# Shaping a nanobody against an NfeD-like domain

The target is an NfeD-like C-terminal domain-containing protein from Pseudonocardiaceae, and the binder is a nanobody. All structures and binding effects here are computed, with nothing measured.

Target sequence: MRAVDRSGAPDDPADPPVREPGRPRRTGAAEQATVHTMHADGSVTLLSDGGVLFDAGAAAVAEGGWRALRPGQRVTVLRRGRVVVAVVHPV

Starting design: QVQLVESGGGLVQPGGRLRLSCAASGFTIRIHLDQWYRQSPGTERELVAAINGGGSYIDYGDSVKGRFTISRDNAKTTVYLEMNSLKPEDTATYYCSAISGIDEYWGRGTQVTVSS

Here is the predicted structure of the unmutated complex.
Amino acid sequence: MRAVDRSGAPDDPADPPVREPGRPRRTGAAEQATVHTMHADGSVTLLSDGGVLFDAGAAAVAEGGWRALRPGQRVTVLRRGRVVVAVVHPV
Amino acid sequence: QVQLVESGGGLVQPGGRLRLSCAASGFTIRIHLDQWYRQSPGTERELVAAINGGGSYIDYGDSVKGRFTISRDNAKTTVYLEMNSLKPEDTATYYCSAISGIDEYWGRGTQVTVSS
Repeated sequence: MRAVDRSGAPDDPADPPVREPGRPRRTGAAEQATVHTMHADGSVTLLSDGGVLFDAGAAAVAEGGWRALRPGQRVTVLRRGRVVVAVVHPV
Repeated sequence: QVQLVESGGGLVQPGGRLRLSCAASGFTIRIHLDQWYRQSPGTERELVAAINGGGSYIDYGDSVKGRFTISRDNAKTTVYLEMNSLKPEDTATYYCSAISGIDEYWGRGTQVTVSS
């Protein structure tokens, strides 16, 4: 069983019971996307690389500290389940 | 150096209360999501609670809803888990996790034991 993030992502086979503190790993909760439409309330519609449109709320957008978002801009989307929890700078 | 340090675990009787803390330091990219997970030996790790940096997203595992509360103090860069009405089934190692950028960081865990 894995001792890492289980919400929204398929579980891997069992993880070791001990982790190396402070050493990062790439989160499975992140995906790349493209800004499609910005809305007046601060929310955005994003386009996944698979061609699916989805929304991110204004609070999630605010997590990235953006001065401006524009259509065509690449972003990283963080999810918990079906909820977008942050829209942040791309990798 | 990035660190996440859990504290506040211990031994408590059923029906008791504990408050866990997760102190974060050394992050250069703001923390976007904080999470508490727990795991007992031989079981799957389970989500306990999650909160985003602004506090607009909060979620709980089904088994702890109504009993546990996650919160954050951004001035101290610390996330809390208030645990009330503790049950023997809550016995586990509790880990905090932070996502910053695309990296996920974990603490070493703190033991919570609920026993008569």

Numbering runs sequentially along each chain rather than by an antibody scheme. Residues belong to the nanobody unless assigned to the target.

In the starting design, CDR2 meets the helical target residue E63 through backbone hydrogen bonds from G53 and G54, and R30 of CDR1 adds a salt bridge. H32 rests on the target's strands at L78 and V88, while L33, Q35, Y37, L47 and Y57 gather around target R80. CDR3 runs alongside a target loop, with I102 and E104 pairing backbone to backbone with target T27 and R25.

Each trial mutates the best design so far, which we call the template.

## Trial 1: L33→S, G54→M, I99→L

As long as L33→S, G54→M and I99→L are included together, the binder is predicted to fall far short of the template. No reliable pose emerges, so we have only the old contacts to read. L33 lies against target R80, G54 bonds to target E63, and I99 touches target T27 and L78. Serine may give up useful nonpolar surface, but the effects cannot be separated. We keep the starting design.

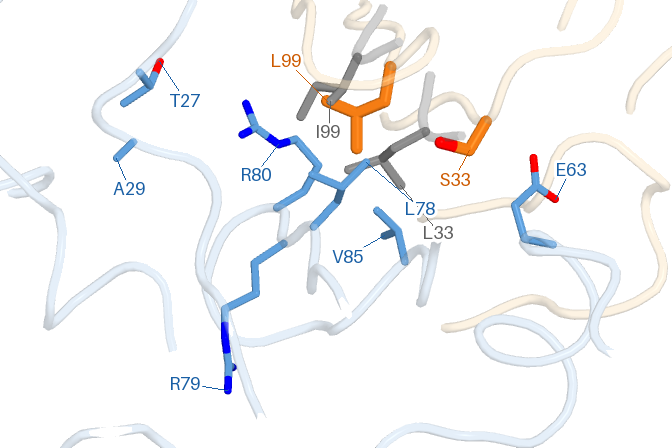
I99→L and L33→S near target T27, L78 and R80, with old side chains gray, new ones orange and target residues blue. Here and below, any dashes link polar atoms that lie close in one sampled model; a bond that most other predictions lack is treated as absent in the text.

## Trial 2: G101→P

For G101→P, the computed result is essentially unaltered binding. Glycine only grazes target L78, whereas proline rests on target V88. H32 gains contacts with target E63 and A86, but the R30 salt bridge goes, as does the contact of I99 with target T27. Gains and losses may cancel, and the template stays.

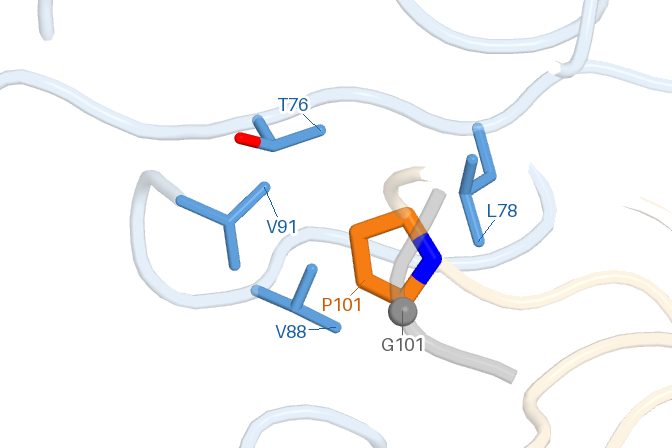
G101→P beside target T76, L78, V88 and V91.

## Trial 3: N52→S

Relative to the template, N52→S is predicted to bind better. Asparagine leans on target E63 but hydrogen-bonds to the backbone of target V85. Serine bonds to target E63 itself, and the S56 backbone joins in. The short hydroxyl side chain seems to let CDR2 close around the carboxylate, outweighing the loss of the R30 salt bridge. This becomes the template.

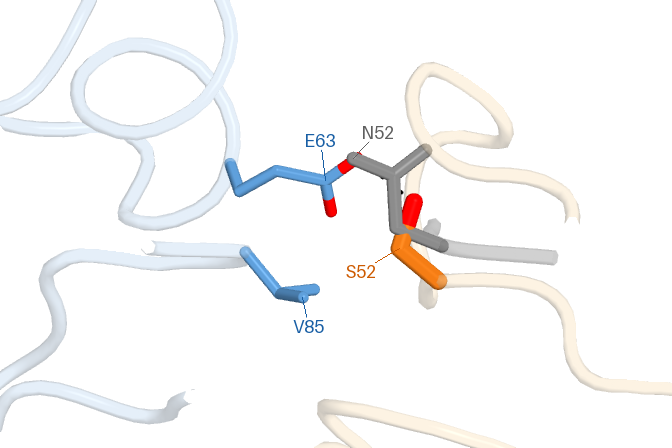
N52→S with target E63 and V85.

## Trial 4: H32→F, G53→L, I102→P

With H32→F, G53→L and I102→P included, the binder is expected to underperform the template by a wide margin. F32 keeps the contacts with target L78 and V88, but position 53 loses its backbone bond to target E63. P102 still pairs with target T27 and touches target V91, yet gives up target R26 and A30. Proline may be too constrained for this stretch, although it is not tested alone. The set is dropped.

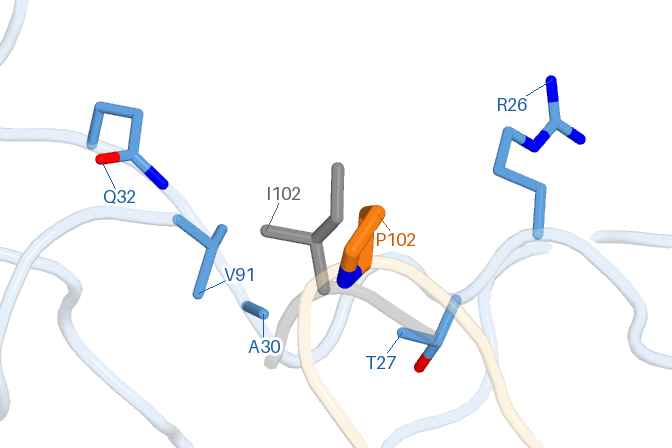
I102→P among target R26, T27, A30 and V91.

## Trial 5: G53→L, G54→H, D103→L

For G53→L, G54→H and D103→L, computation gives tighter binding. Both CDR2 positions keep their backbone bonds to target E63, and H54 also lies against that residue. L103 retains the aspartate's contact with target P24 and extends to target R26. Leucine plausibly suits the proline ring and the arginine's aliphatic stem, but the credit belongs to the group. All three enter the template.

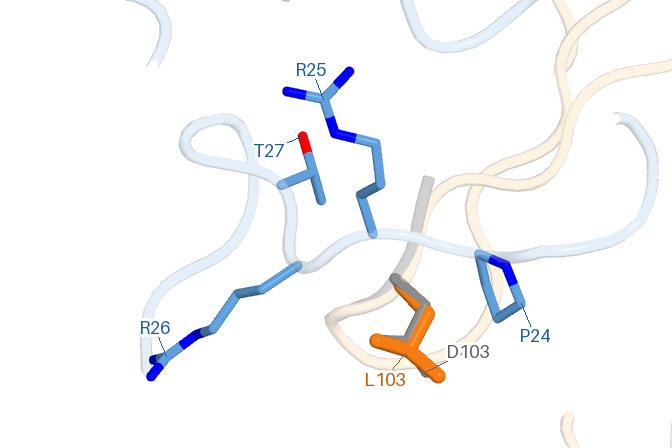
D103→L along target P24, R25, R26 and T27.

## Trial 6: L103→I

Compared with the template, L103→I is predicted to bind about the same. Isoleucine keeps target P24 and R26 and adds target R25, while the pose shifts and W106 trades contact with target P17 for target G22. Either branched hydrocarbon appears to serve here, and we retain leucine.

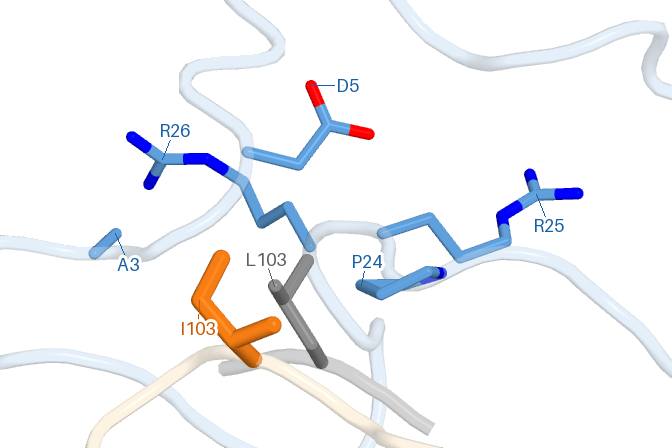
L103→I beside target P24, R25 and R26.

## Trial 7: Y57→F

With Y57→F in place, the binder is expected to track the template closely. Phenylalanine covers target R80, V83 and V85 just as tyrosine does, suggesting that the ring does the work and the hydroxyl adds little. The template keeps Y57.

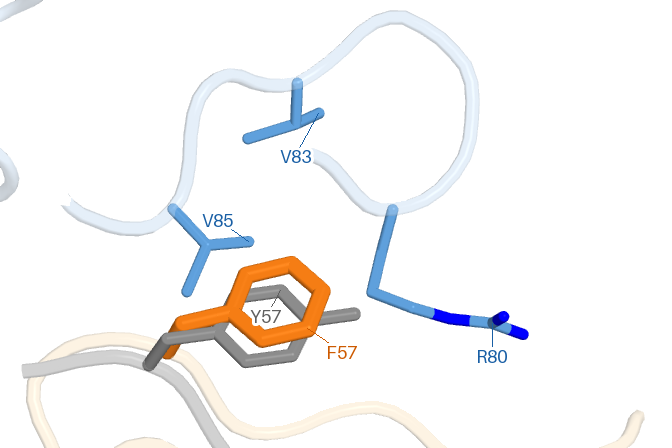
Y57→F against target R80, V83 and V85.

## Trial 8: L53→I

The computed effect of L53→I is weaker binding. Both residues make the same backbone hydrogen bond to target E63, so the contacts do not explain the drop. Isoleucine branches closer to the backbone and might strain the turn, but that is conjecture. Leucine stays.

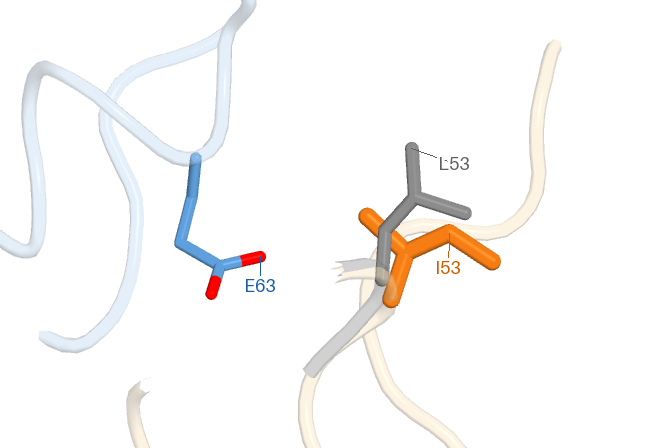
L53→I next to target E63.

## Trial 9: H32→F, D34→T, G101→P

Relative to the template, the combination of H32→F, D34→T and G101→P is predicted to bind better. Where H32 touches only target V88, F32 spans target L78, V88 and H89. P101 turns glycine's glancing approach into firm contact with target T76, V88 and H89. Position 34 has no consistent target contact before or after, and I99 and I102 give up some packing.

The two rings seem to cover a largely nonpolar patch together. Proline alone makes little difference on the earlier template of trial 2, so it may need a partner, though T34 could also act indirectly. All three are carried forward.

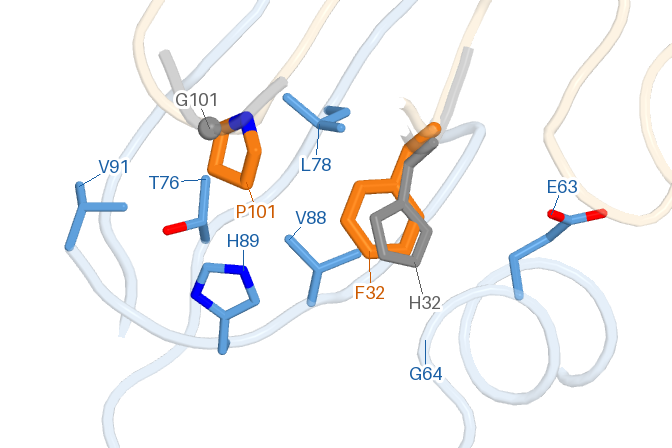
H32→F and G101→P over target T76, L78, V88 and H89.

## Trial 10: L53→I, Y57→F, I102→W

As long as it carries L53→I, Y57→F and I102→W, the binder is predicted to be far weaker than the template. I53 and W102 preserve their backbone bonds, but the pose shifts. F57 loses target R80, and F32 slides from target V88 and H89 toward target A29 and V85. L53→I is already unfavorable alone, and the bulky tryptophan may add to the cost by displacing the binder. None is kept.

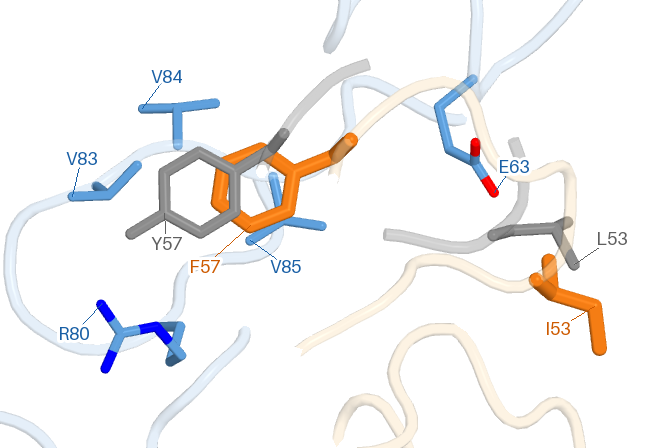
Y57→F and L53→I with target E63, R80, V83 and V85.

## Trial 11: F32→I, G55→I, P101→E

For F32→I, G55→I and P101→E, computed binding is weaker. I32 holds target L78 and V88 but misses target H89, and E101 leaves proline's patch to touch only target V91. I55 preserves the backbone bond to target E63. The framework gains contacts around target P13 and A14, apparently too little to make up for the lost rings. The template is unchanged.

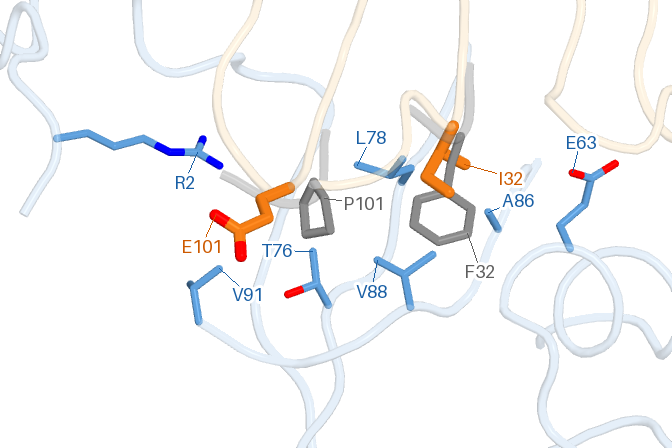
F32→I and P101→E near target T76, L78, V88 and V91.

## Trial 12: L53→E, I102→V, E104→Q

Against the template, the variant with L53→E, I102→V and E104→Q is expected to bind far worse. The backbone bonds survive at all three positions, but E53 brings a negative charge close to target E63. The shorter V102 loses target V91, and Q104 no longer lies against target R25 and T27. Repulsion and thinner packing probably both contribute, and we discard the set.

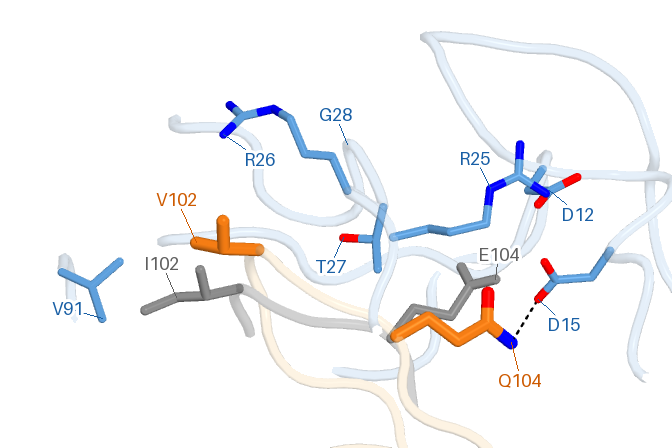
E104→Q and I102→V beside target R25, T27 and V91.

## Trial 13: S52→R, I99→Y, Y105→M

With S52→R, I99→Y and Y105→M included, the binder is predicted to trail the template badly. Its placement is too uncertain for new contacts to be read. In the template, S52 bonds to target E63, I99 touches target T27, and Y105 rests on target P24. Arginine looks like a natural partner for glutamate but may not fit where serine sits, and either other mutation could also be responsible. The template stands.

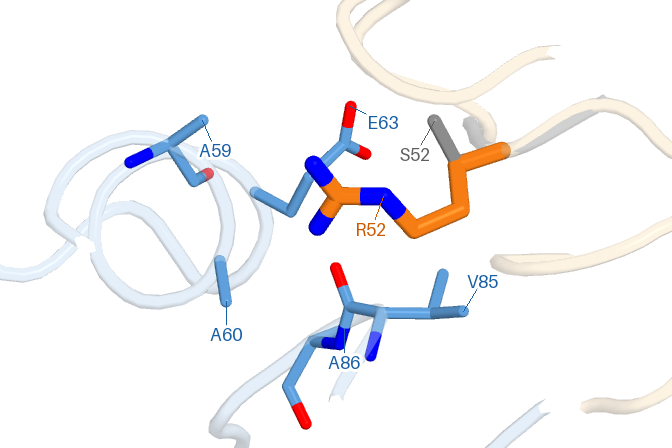
S52→R near target A59, E63 and V85, with the variant laid onto the template's pose.

## Trial 14: S52→G, G55→N, P101→L

Computation gives S52→G, G55→N and P101→L much weaker binding. Glycine removes the hydroxyl that bonds to target E63, and the S56 side chain loses its bond there too, although N55 keeps the backbone one. L101 still meets target T76 and H89 but exchanges target V88 for target V91. A looser hold on the glutamate is a likely contributor. Nothing is carried forward.

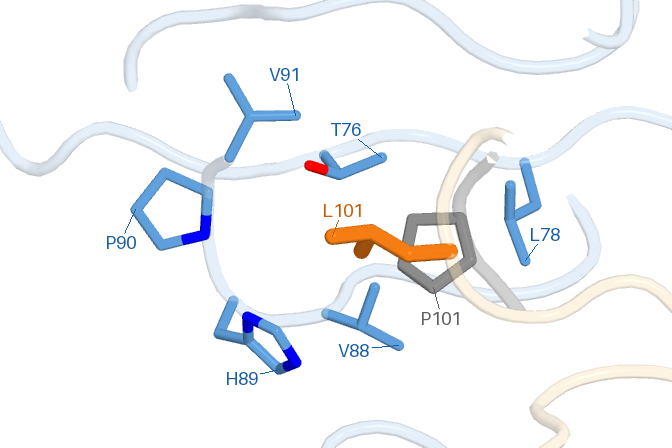
P101→L among target T76, V88, H89 and V91.

## Trial 15: H54→G

Relative to the template, H54→G is predicted to bind much the same. Glycine gives up the side-chain contact with target E63 while keeping the backbone bond, which seems to be what matters here. This also suggests that the gain in trial 5 owes more to L53, L103 or both. H54 remains.

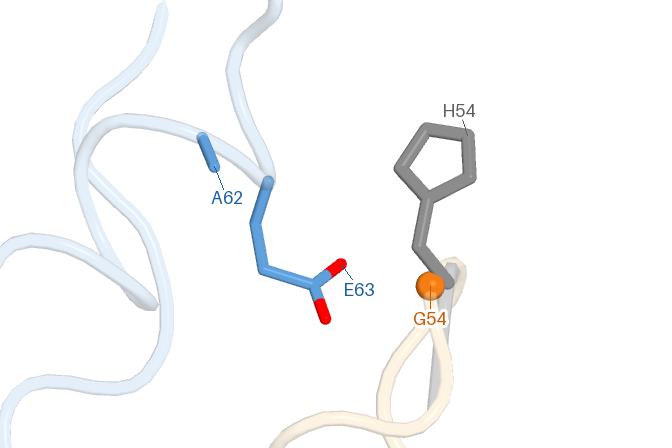
H54→G beside target A62 and E63.

## Trial 16: L53→I, S100→G, L103→R

As long as L53→I, S100→G and L103→R are present, the binder is expected to lag far behind the template. No dependable pose is available to explain why. Beyond the cost already seen for I53, glycine could loosen CDR3 where S100 only brushes target T27 and L78. Arginine would also put a positive charge where L103 meets target P24 and R25. We keep the template.

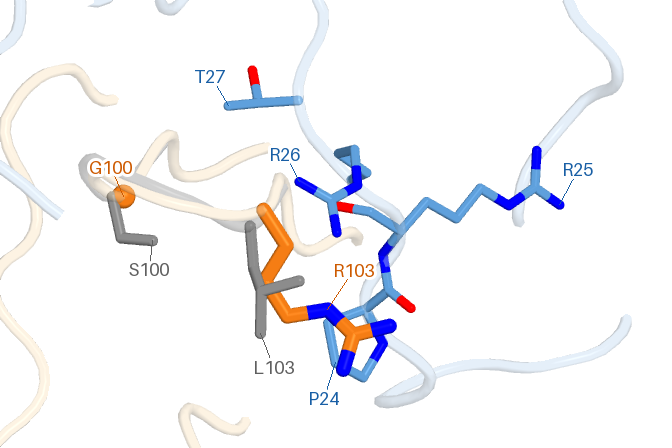
L103→R and S100→G near target P24 to T27, with the variant laid onto the template's pose.

## Trial 17: F32→K, S52→V, I102→Y

For F32→K, S52→V and I102→Y, the computed result is far weaker binding. K32 retains only target L78, and P101 also lets go of target V88 and H89. V52 touches target E63 and V85 but cannot supply serine's hydrogen bond. Y102 adds contacts with target A30, E31 and Q32, including a hydrogen bond to the last, yet these apparently cannot offset the losses. The set is dropped.

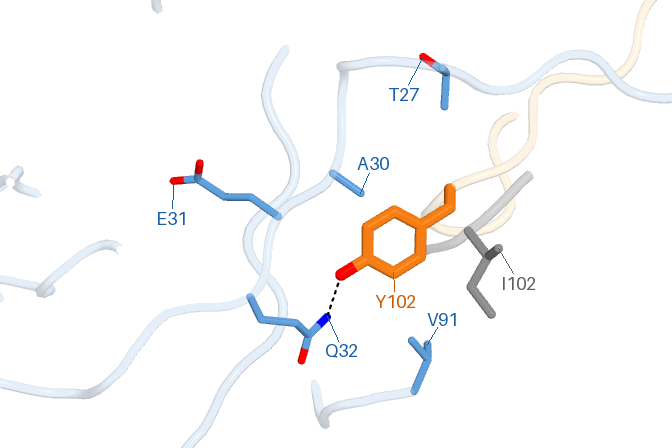
I102→Y with target T27, A30, E31, Q32 and V91.

## Trial 18: F32→H, H54→G, L103→D

Compared with the template, the reversions F32→H, H54→G and L103→D are predicted to bind worse. H32 loses target H89, G54 keeps only its backbone bond to target E63, and D103 touches target P24 but no longer target R25. Since H54→G is neutral alone, the cost probably lies at 32, 103 or both, even though aspartate might seem suited to an arginine-rich loop. The template stays.

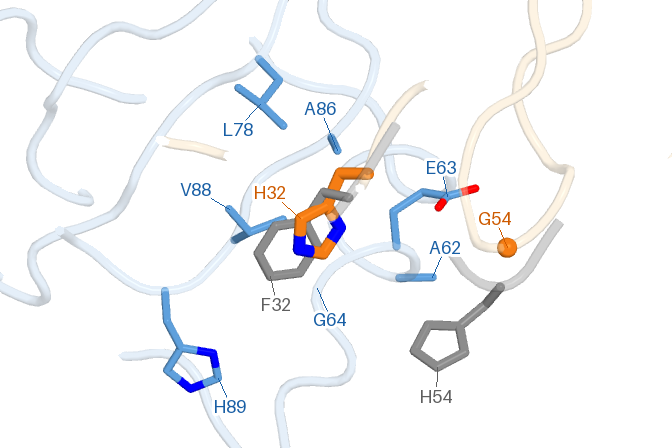
F32→H and H54→G near target E63, L78, V88 and H89.

## Trial 19: Y57→W

With Y57→W included, the binder is expected to underperform the template. Tryptophan keeps target R80 and V85 but loses target V83, and new framework contacts from R45 and W106 do not compensate. Given that phenylalanine is tolerated alone, this surface seems to fit a single six-membered ring better than the larger indole. Y57 is retained.

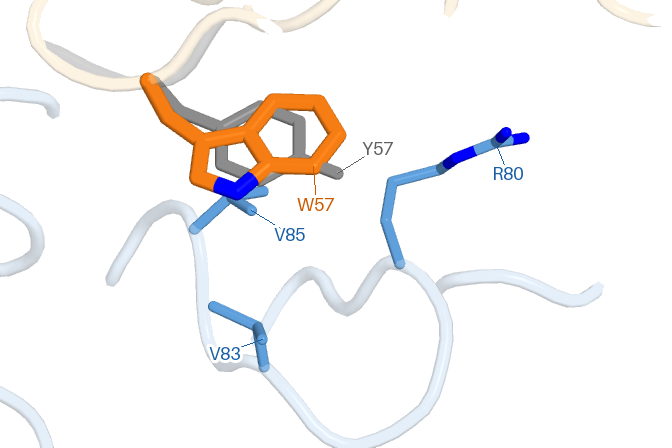
Y57→W against target R80, V83 and V85.

## The final design and what the target wants

The best design is the template from trial 9, carrying H32→F, D34→T, N52→S, G53→L, G54→H, G101→P and D103→L. It is predicted to bind far better than the starting design, and its interface is modelled with confidence.

Final design: QVQLVESGGGLVQPGGRLRLSCAASGFTIRIFLTQWYRQSPGTERELVAAISLHGSYIDYGDSVKGRFTISRDNAKTTVYLEMNSLKPEDTATYYCSAISPILEYWGRGTQVTVSS

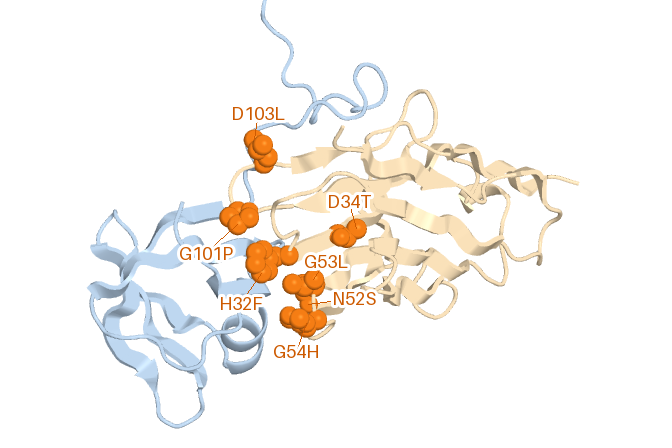
The whole final complex, with the target pale blue, the binder pale orange and side chains that differ from the start as orange spheres.

The predictions favor a CDR2 loop that wraps target E63 in hydrogen bonds, from the backbone of residues 53 to 56 and the hydroxyls of S52 and S56. Small, polar serine at 52 is the only gain traced to a single mutation. Leucine is preferred over isoleucine at 53, while 54 accepts histidine or glycine.

On the target's strands, they favor rings. F32 and P101 together cover target T76, L78, V88 and H89, and tyrosine or phenylalanine at 57 covers target R80, V83 and V85. L33, Q35 and L47 complete the surroundings of target R80. Along the target's loop, they favor backbone pairing through I102, E104 and W106, with isoleucine at 102 reaching target V91 and leucine or isoleucine at 103 lying against target P24.

The clearest things to avoid are isoleucine at 53 and tryptophan at 57, each of which weakens predicted binding alone. Other warnings come only from combined mutations and are less certain: removing the hydroxyl at 52, placing an acid beside target E63, putting charges at 32, 101 or 103, and replacing I99 or I102.